The target is an AraC family transcriptional regulator from Sphingobacterium.

Target sequence: MAEKLNLLYEEAKVYVRAHYDEKDLNHLGIAKALGCSSRQLSRAFEGKPETLHAWVIKIRLLVGHNLLANEPALSIREVARRLHFYDDKHFRRAYKKHFGRLPRQS

Starting nanobody, numbered sequentially along the chain: QVQLVETGGGLVQPGGSLRLSCAASGFTFEDYYIGWARQVPGKGLEWVSYILPEGVGLYQDSVKGRFTISRDNAKSTVYLQMNSLKPEDTAVYYCATYNPEIGGVGGFSSWGQGTQVTVSS

Predicted structure:
């Protein structure tokens, strides 16, 4: 039982790393993709360093940071759109919370 | 001292596949951004893909959906699976460490020797 939940935990993290720019990257969508119930997915994350939601946000912020560094012409609004943040303000706020500073101004 | 050694290049037909490997030594592999840049004949050096310590890959637009980067921390190796290859993918592919604070092709350093990929009928 615990070994199956640990496998599901790892599978969910892998799925998020491969699908970070997909719109429906939430508990229900991920559970459906992995062929498990939302309850099983929640149980797989019990006692882990980060929640599934926190992992999704972390991956998206890391990707966003790197997109901005690699594509100087890419706007914050476009990064937020690609990574399914509500808007550029929400991306900036989440970014500051995670990195301790704002992203580049343009 | 950081060492990166590329293998897996070769000649393939358009639409074909190749898998590049980058064996790393001399540093704490799991903590590094590692990636691929390529030197296209008659053009400058351009970044292709890199992978974060957290395991997420980033790709330039021209290879998105066709190339997949991965890492195996136990073997200190990064892989680049290249599918649906096109003649414009012809280049020398270099493995390198990457500094995200610098960004762009300038963020790559500690280059390997390179491996030739030729896509031609």

All structures and binding outcomes here are computed predictions, not measurements.

## Round 1: Gly103

Problem: Is binding up, down or flat after the nanobody mutation p.Gly103Ile?

Solution: Far down, by prediction. This CDR3 glycine grazes the target's Ala69 and Asn70, and with isoleucine no reliable complex emerges. A branched side chain may crowd the loop.

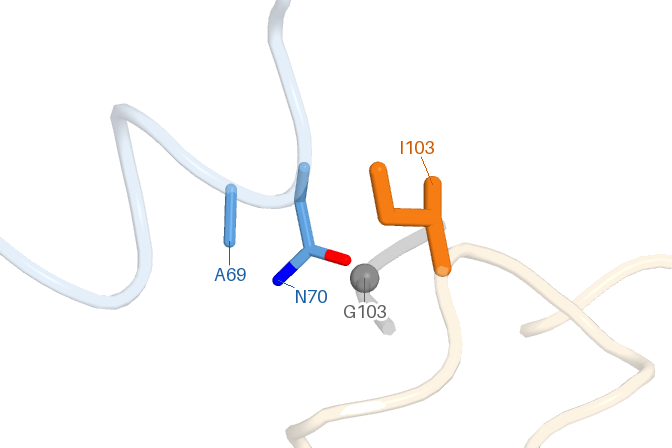
Here is p.Gly103Ile near target Ala69 and Asn70, with the old residue gray, the new orange and the target's blue. Throughout, dashed lines are the polar contacts of just the one model drawn; the text follows the consensus of the predictions, so the two can differ.

## Round 2: Gly104

Problem: Is p.Gly104His harmful or helpful?

Solution: Neither, the prediction suggests, so glycine stays. Its backbone hydrogen-bonds to target Asn70, whereas histidine rests against that residue and bonds to its backbone, apparently an even trade.

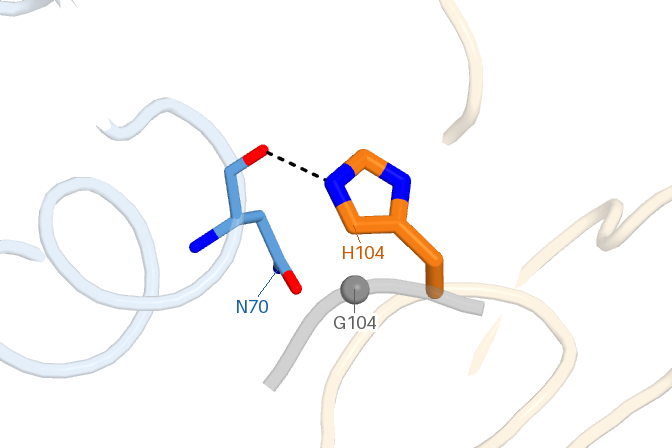
The p.Gly104His mutation sits beside target Asn70.

## Round 3: Tyr98, Gly103 and Gly104

Problem: Do p.Tyr98Lys, p.Gly103Glu and p.Gly104Asp together make a weaker or stronger partner?

Solution: Much weaker, as modelled. All three original residues meet target Asn70, two through hydrogen bonds, and the variant has no convincing placement. Three charges may be costly beside this neutral residue, though no single mutation can be blamed.

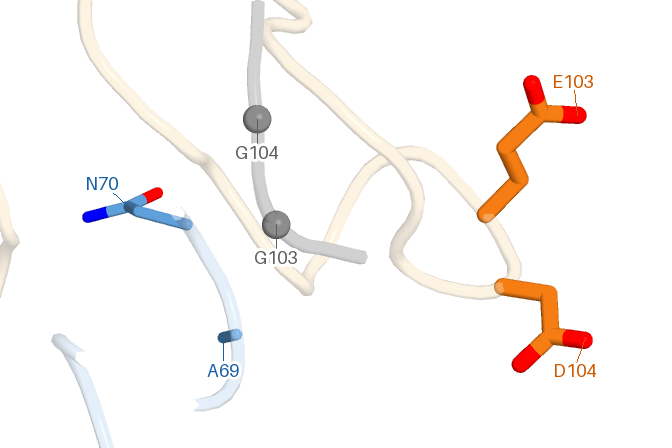
Overlaid on the earlier pose, p.Gly103Glu and p.Gly104Asp appear with target Ala69 and Asn70.

## Round 4: Gly103

Problem: What happens to binding with p.Gly103Asn?

Solution: It is predicted to fall. Glycine's light touch on target Ala69 and Asn70 gives way to uncertain docking. Polar and greasy replacements both lose, suggesting that glycine's size or flexibility matters.

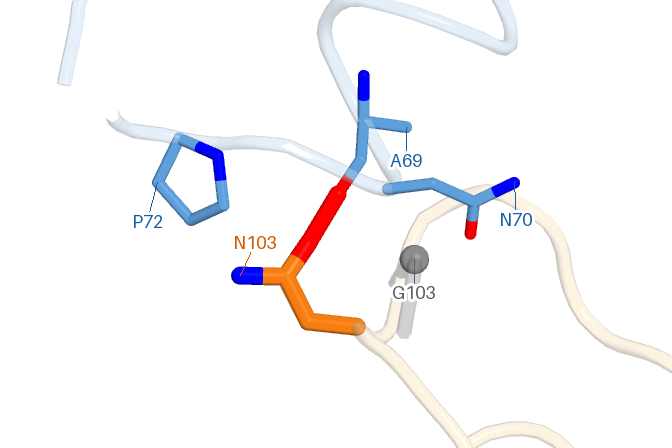
Target Ala69, Asn70 and Pro72 accompany p.Gly103Asn.

## Round 5: Ser109

Problem: Pick the word for binding with p.Ser109Tyr: stronger or weaker?

Solution: Neither; predictions are about equal. Serine and tyrosine both lack lasting target contact at this CDR3 position, and serine is kept.

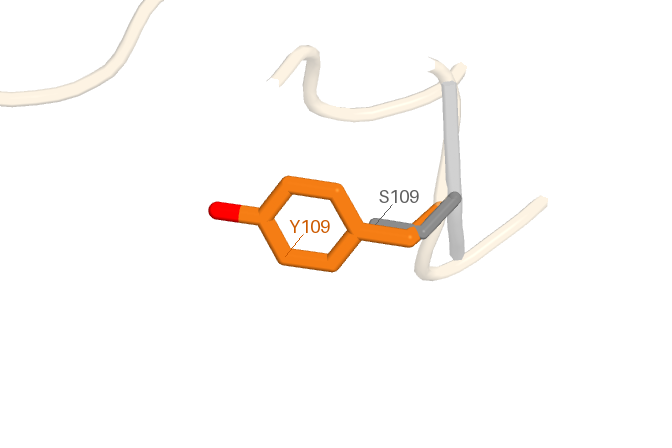
No target residue is near enough to draw beside p.Ser109Tyr.

## Round 6: Gly55

Problem: How's binding affected by p.Gly55Trp?

Solution: Very negatively, in the prediction. This CDR2 glycine brushes target Arg17, while the tryptophan variant finds no settled position. The loop may not accommodate so large a ring.

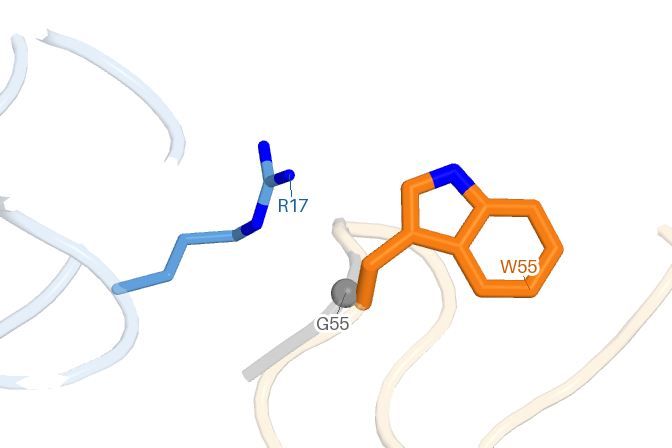
The p.Gly55Trp mutation appears with target Arg17.

## Round 7: Tyr33

Problem: Up, down or flat: binding after p.Tyr33Trp?

Solution: Predicted binding is sharply down. The CDR1 tyrosine only skims target Asn66, yet tryptophan leaves the complex uncertain. That faint contact doesn't explain the loss.

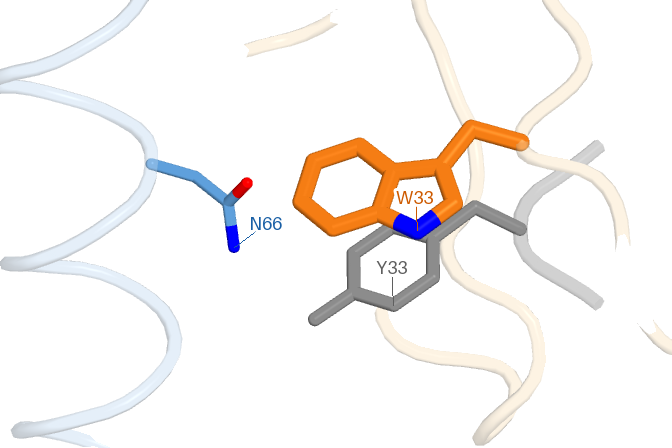
Target Asn66 is drawn beside p.Tyr33Trp.

## Round 8: Glu54

Problem: Is p.Glu54Asp harmful or helpful?

Solution: Very harmful, as computed. The CDR2 glutamate lies against target Leu62, and aspartate yields no dependable fit. It keeps the charge but is one carbon shorter, so reach probably matters.

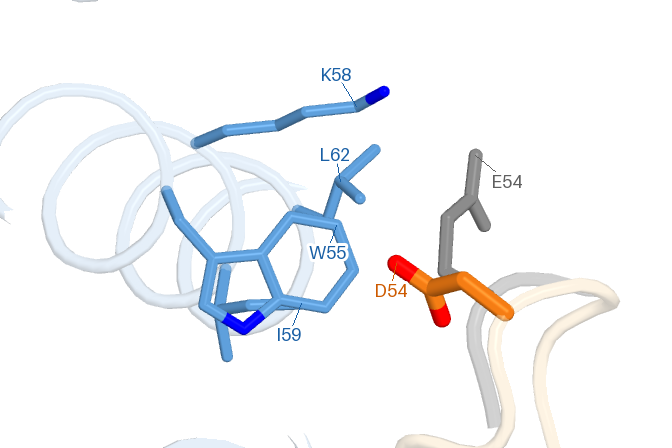
Laid onto the earlier pose, p.Glu54Asp appears with target Trp55, Lys58, Ile59 and Leu62.

## Round 9: Tyr98

Problem: Is the p.Tyr98Leu variant a weaker or stronger partner?

Solution: Far weaker, by prediction, with no clear docking arrangement. The CDR3 tyrosine hydrogen-bonds to target Asn70. Leucine has neither its hydroxyl nor its ring, and either could be missed.

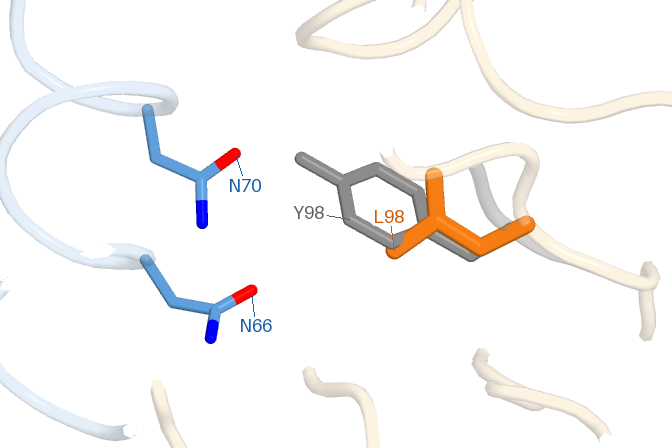
Target Asn66 and Asn70 accompany p.Tyr98Leu, overlaid on the earlier pose.

## Round 10: Tyr50

Problem: What happens to binding when p.Tyr50Pro enters the still unchanged starting design?

Solution: It is predicted to rise, making this the best design so far. The CDR2 tyrosine packs against and hydrogen-bonds to target Asn66 and Asn70, whereas proline makes no steady contact.

Framework Trp47 now bonds to target Glu71 and the Asn70 backbone, although binder Leu52 and Val56 lose some packing. Removing the bulky ring may let the nanobody settle differently.

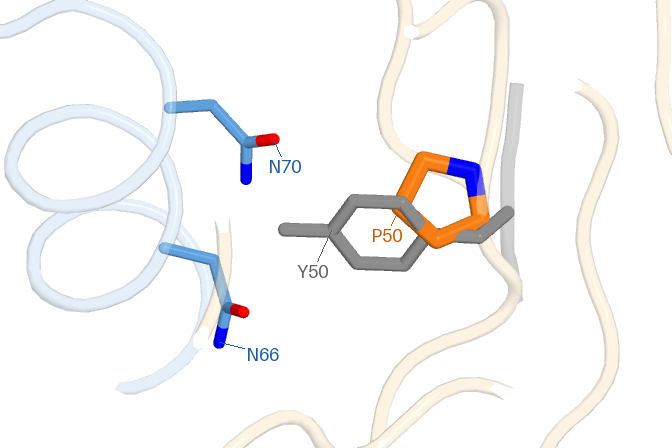
The p.Tyr50Pro mutation is shown with target Asn66 and Asn70.

## Round 11: Pro50, Leu58 and Asn99

Problem: Which word fits binding with p.Pro50Met, p.Leu58Val and p.Asn99Asp: stronger or weaker?

Solution: Stronger, as modelled, and all three carry forward. Methionine reaches target Asn66, which proline does not. Valine keeps leucine's contacts with target Asn66 and Leu67 and adds Val63, while CDR3 position 99 has no steady contact either way.

Among other shifts, binder Gly57 gains a backbone hydrogen bond to target Tyr20, and binder Trp47 loses its bond to target Asn70. Better nonpolar packing along the target helix may explain the gain, but no mutation is tested alone.

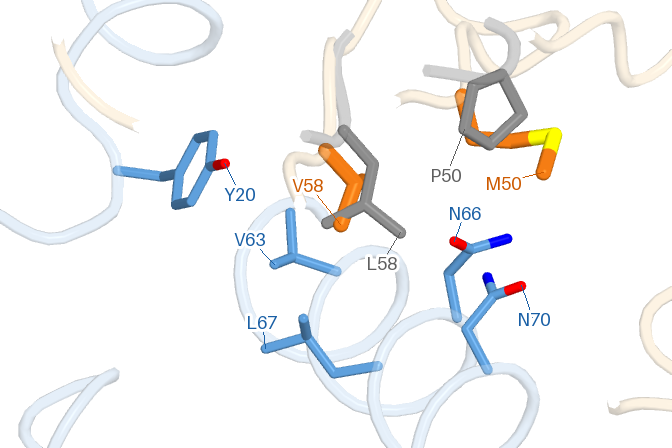
Target Tyr20, Val63, Asn66, Leu67 and Asn70 appear with p.Pro50Met and p.Leu58Val.

## Round 12: Glu101

Problem: How's binding affected by p.Glu101Leu?

Solution: Very negatively, by prediction. The CDR3 glutamate hydrogen-bonds to target His65 and forms a salt bridge with target Arg101. Leucine holds neither, suggesting that a greasy side chain is poorly suited to this polar patch.

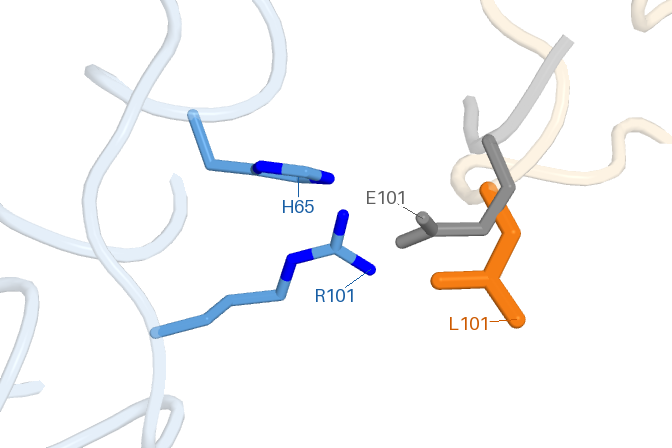
The p.Glu101Leu mutation appears with target His65 and Arg101.

## Round 13: Gly57

Problem: Is binding up, down or flat after p.Gly57Ile?

Solution: Up, the prediction says, so isoleucine joins the best design so far. Glycine's backbone bond to target Tyr20 becomes a glancing touch, and binder Trp47 and Met50 lose packing.

However, binder Leu52, Pro53 and Glu54 gain contacts with target Val63, Leu62 and Trp55, respectively. The benefit seems indirect, perhaps because a stiffer CDR2 seats these neighbours better.

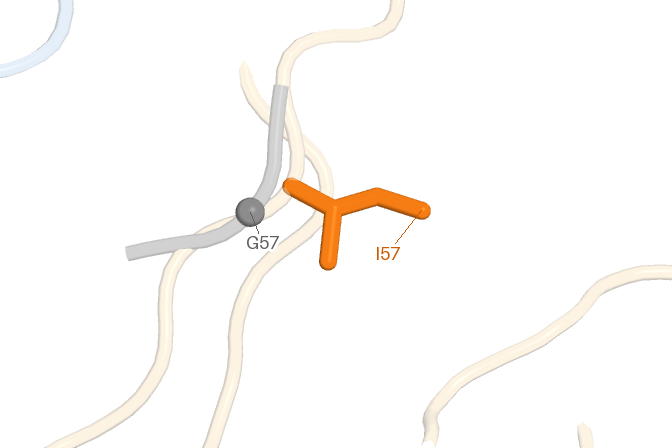
The p.Gly57Ile mutation is shown with no target residue close enough to draw.

## Round 14: Leu52, Glu54 and Gly104

Problem: Is combining p.Leu52Asp, p.Glu54Ile and p.Gly104Ile harmful or helpful?

Solution: Very harmful, as computed, leaving no trustworthy complex. Beforehand, Leu52 presses on target Val63 and Asn66, Glu54 pairs with target Lys58, and Gly104 skims target Asn66, Ala69 and Asn70. Burying a charge, losing a salt bridge and crowding CDR3 could each contribute.

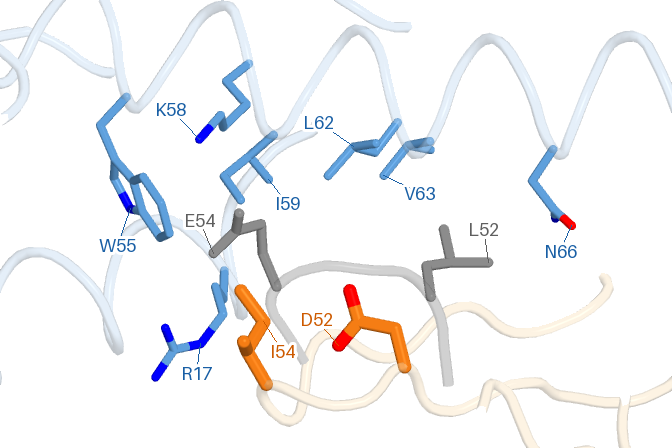
Overlaid on the earlier pose, p.Leu52Asp and p.Glu54Ile appear with target residues including Lys58, Val63 and Asn66.

## Round 15: Glu54

Problem: Does p.Glu54Trp make a weaker or stronger partner?

Solution: Weaker, by prediction. Tryptophan keeps glutamate's packing against target Trp55, Lys58 and Leu62, adding Ile59 and a backbone hydrogen bond to target Arg17. But the salt bridge to Lys58 disappears, and the extra contact apparently cannot compensate.

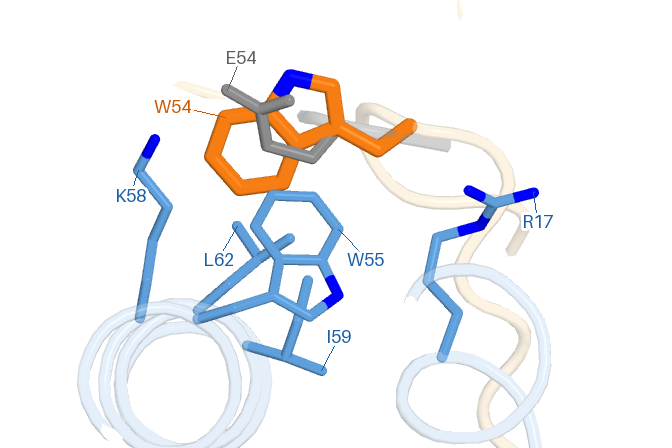
Target Arg17, Trp55, Lys58, Ile59 and Leu62 accompany p.Glu54Trp.

## Round 16: Glu54

Problem: What happens to binding with p.Glu54Phe?

Solution: It is expected to plunge, and the nanobody's placement becomes unclear. Phenylalanine cannot replace the charge pairing with target Lys58. Given aspartate's earlier loss, this position seems to need both charge and length.

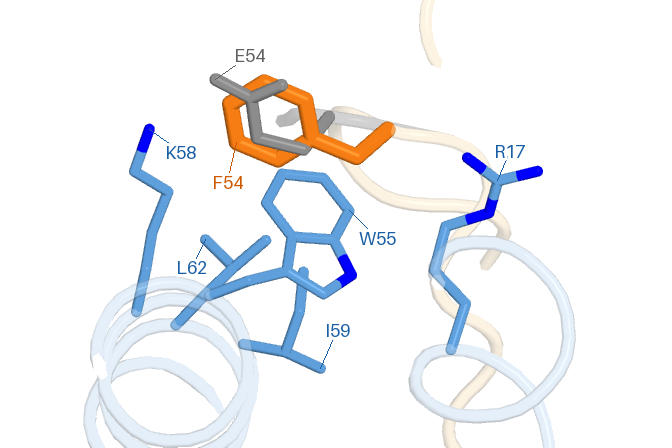
The p.Glu54Phe mutation appears with target Arg17, Trp55, Lys58, Ile59 and Leu62.

## Round 17: Ile102

Problem: Pick the word for binding with p.Ile102Thr: stronger or weaker?

Solution: Weaker, as modelled. The CDR3 isoleucine lightly touches target His65 and Ala69, while the smaller, more polar threonine keeps no regular contact. Framework Asp61 also loses its salt bridge to target Arg82, hinting at a wider shift.

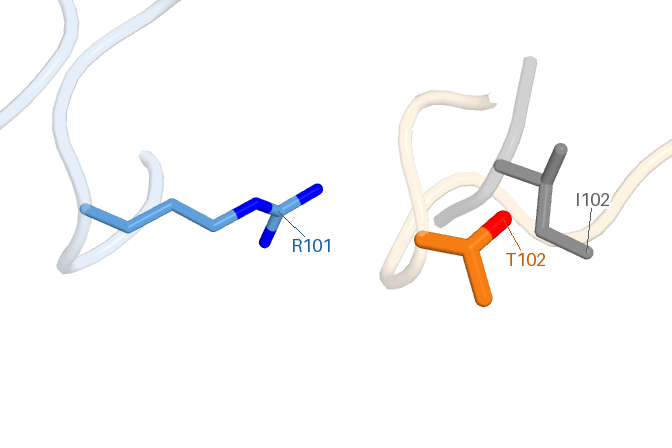
Target Arg101 is drawn with p.Ile102Thr.

## Round 18: Glu101

Problem: How's binding affected by p.Glu101Arg?

Solution: It isn't, really, in the prediction, and glutamate stays. The salt bridge to target Arg101 goes, but backbone hydrogen bonds to target His65 and Arg101 survive. Leucine lost contact altogether, so a long polar side chain may matter more than the sign of its charge.

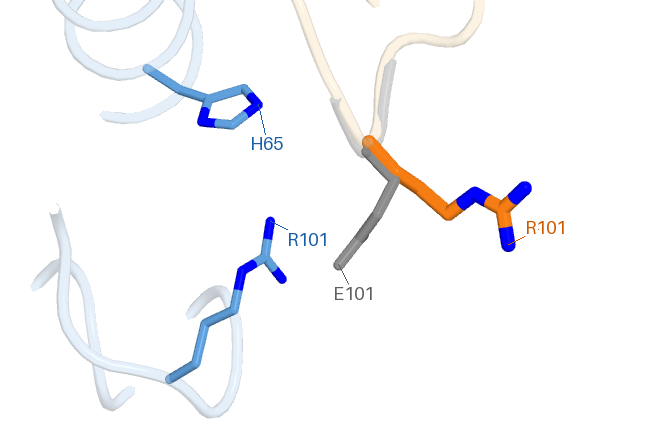
The binder's p.Glu101Arg appears with the target's His65 and Arg101.

## Round 19: Val56

Problem: Up, down or flat: binding after p.Val56Tyr?

Solution: Far down, as computed. The CDR2 valine nestles among target Arg17, Tyr20 and Ile59, whereas tyrosine gives no credible fit. Its ring is probably too large for that space.

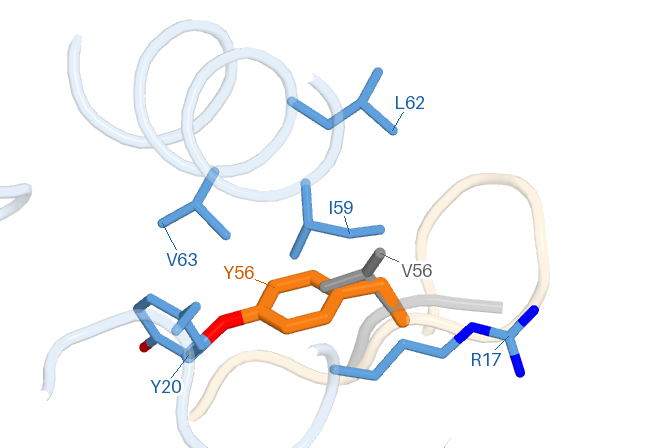
Target Arg17, Tyr20, Ile59, Leu62 and Val63 accompany p.Val56Tyr.

## What this target wants

The best design overall carries p.Tyr50Met, p.Gly57Ile, p.Leu58Val and p.Asn99Asp. It is predicted to bind far better than the start, with a confidently modelled interface.

Final sequence: QVQLVETGGGLVQPGGSLRLSCAASGFTFEDYYIGWARQVPGKGLEWVSMILPEGVIVYQDSVKGRFTISRDNAKSTVYLQMNSLKPEDTAVYYCATYDPEIGGVGGFSSWGQGTQVTVSS

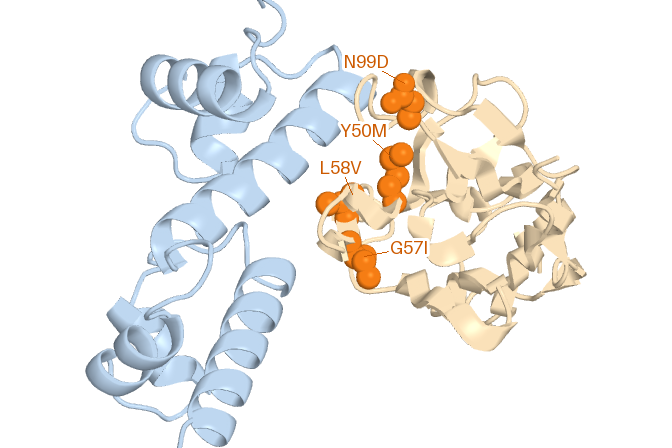
The final complex shows the target in pale blue, the binder in pale orange and the changed side chains as orange spheres.

The predictions favor compact nonpolar side chains in CDR2: Leu52 against target Val63 and Asn66, Pro53 against target Leu62, Val56 among target Arg17, Tyr20 and Ile59, and Val58 against target Tyr20 and Val63. Binder position 54 does best as glutamate, which reaches target Lys58, while Ile57 seems to help indirectly. Position 50 does not need tyrosine's hydrogen bonds.

In CDR3, Pro100, Glu101 and Val105 supply backbone hydrogen bonds to target His65, Arg101 and Asn70. The predictions favor a long polar residue at binder position 101, isoleucine at 102 and tyrosine at 98, along with Tyr33 in CDR1. Framework Trp47, Asp61 and Lys64 add polar links to target Glu71, Arg82 and Asp21, respectively, though none is tested by mutation.

The modelled results argue against large rings at binder positions 55 and 56, replacing Gly103, shortening or neutralizing Glu54, and leucine at 101.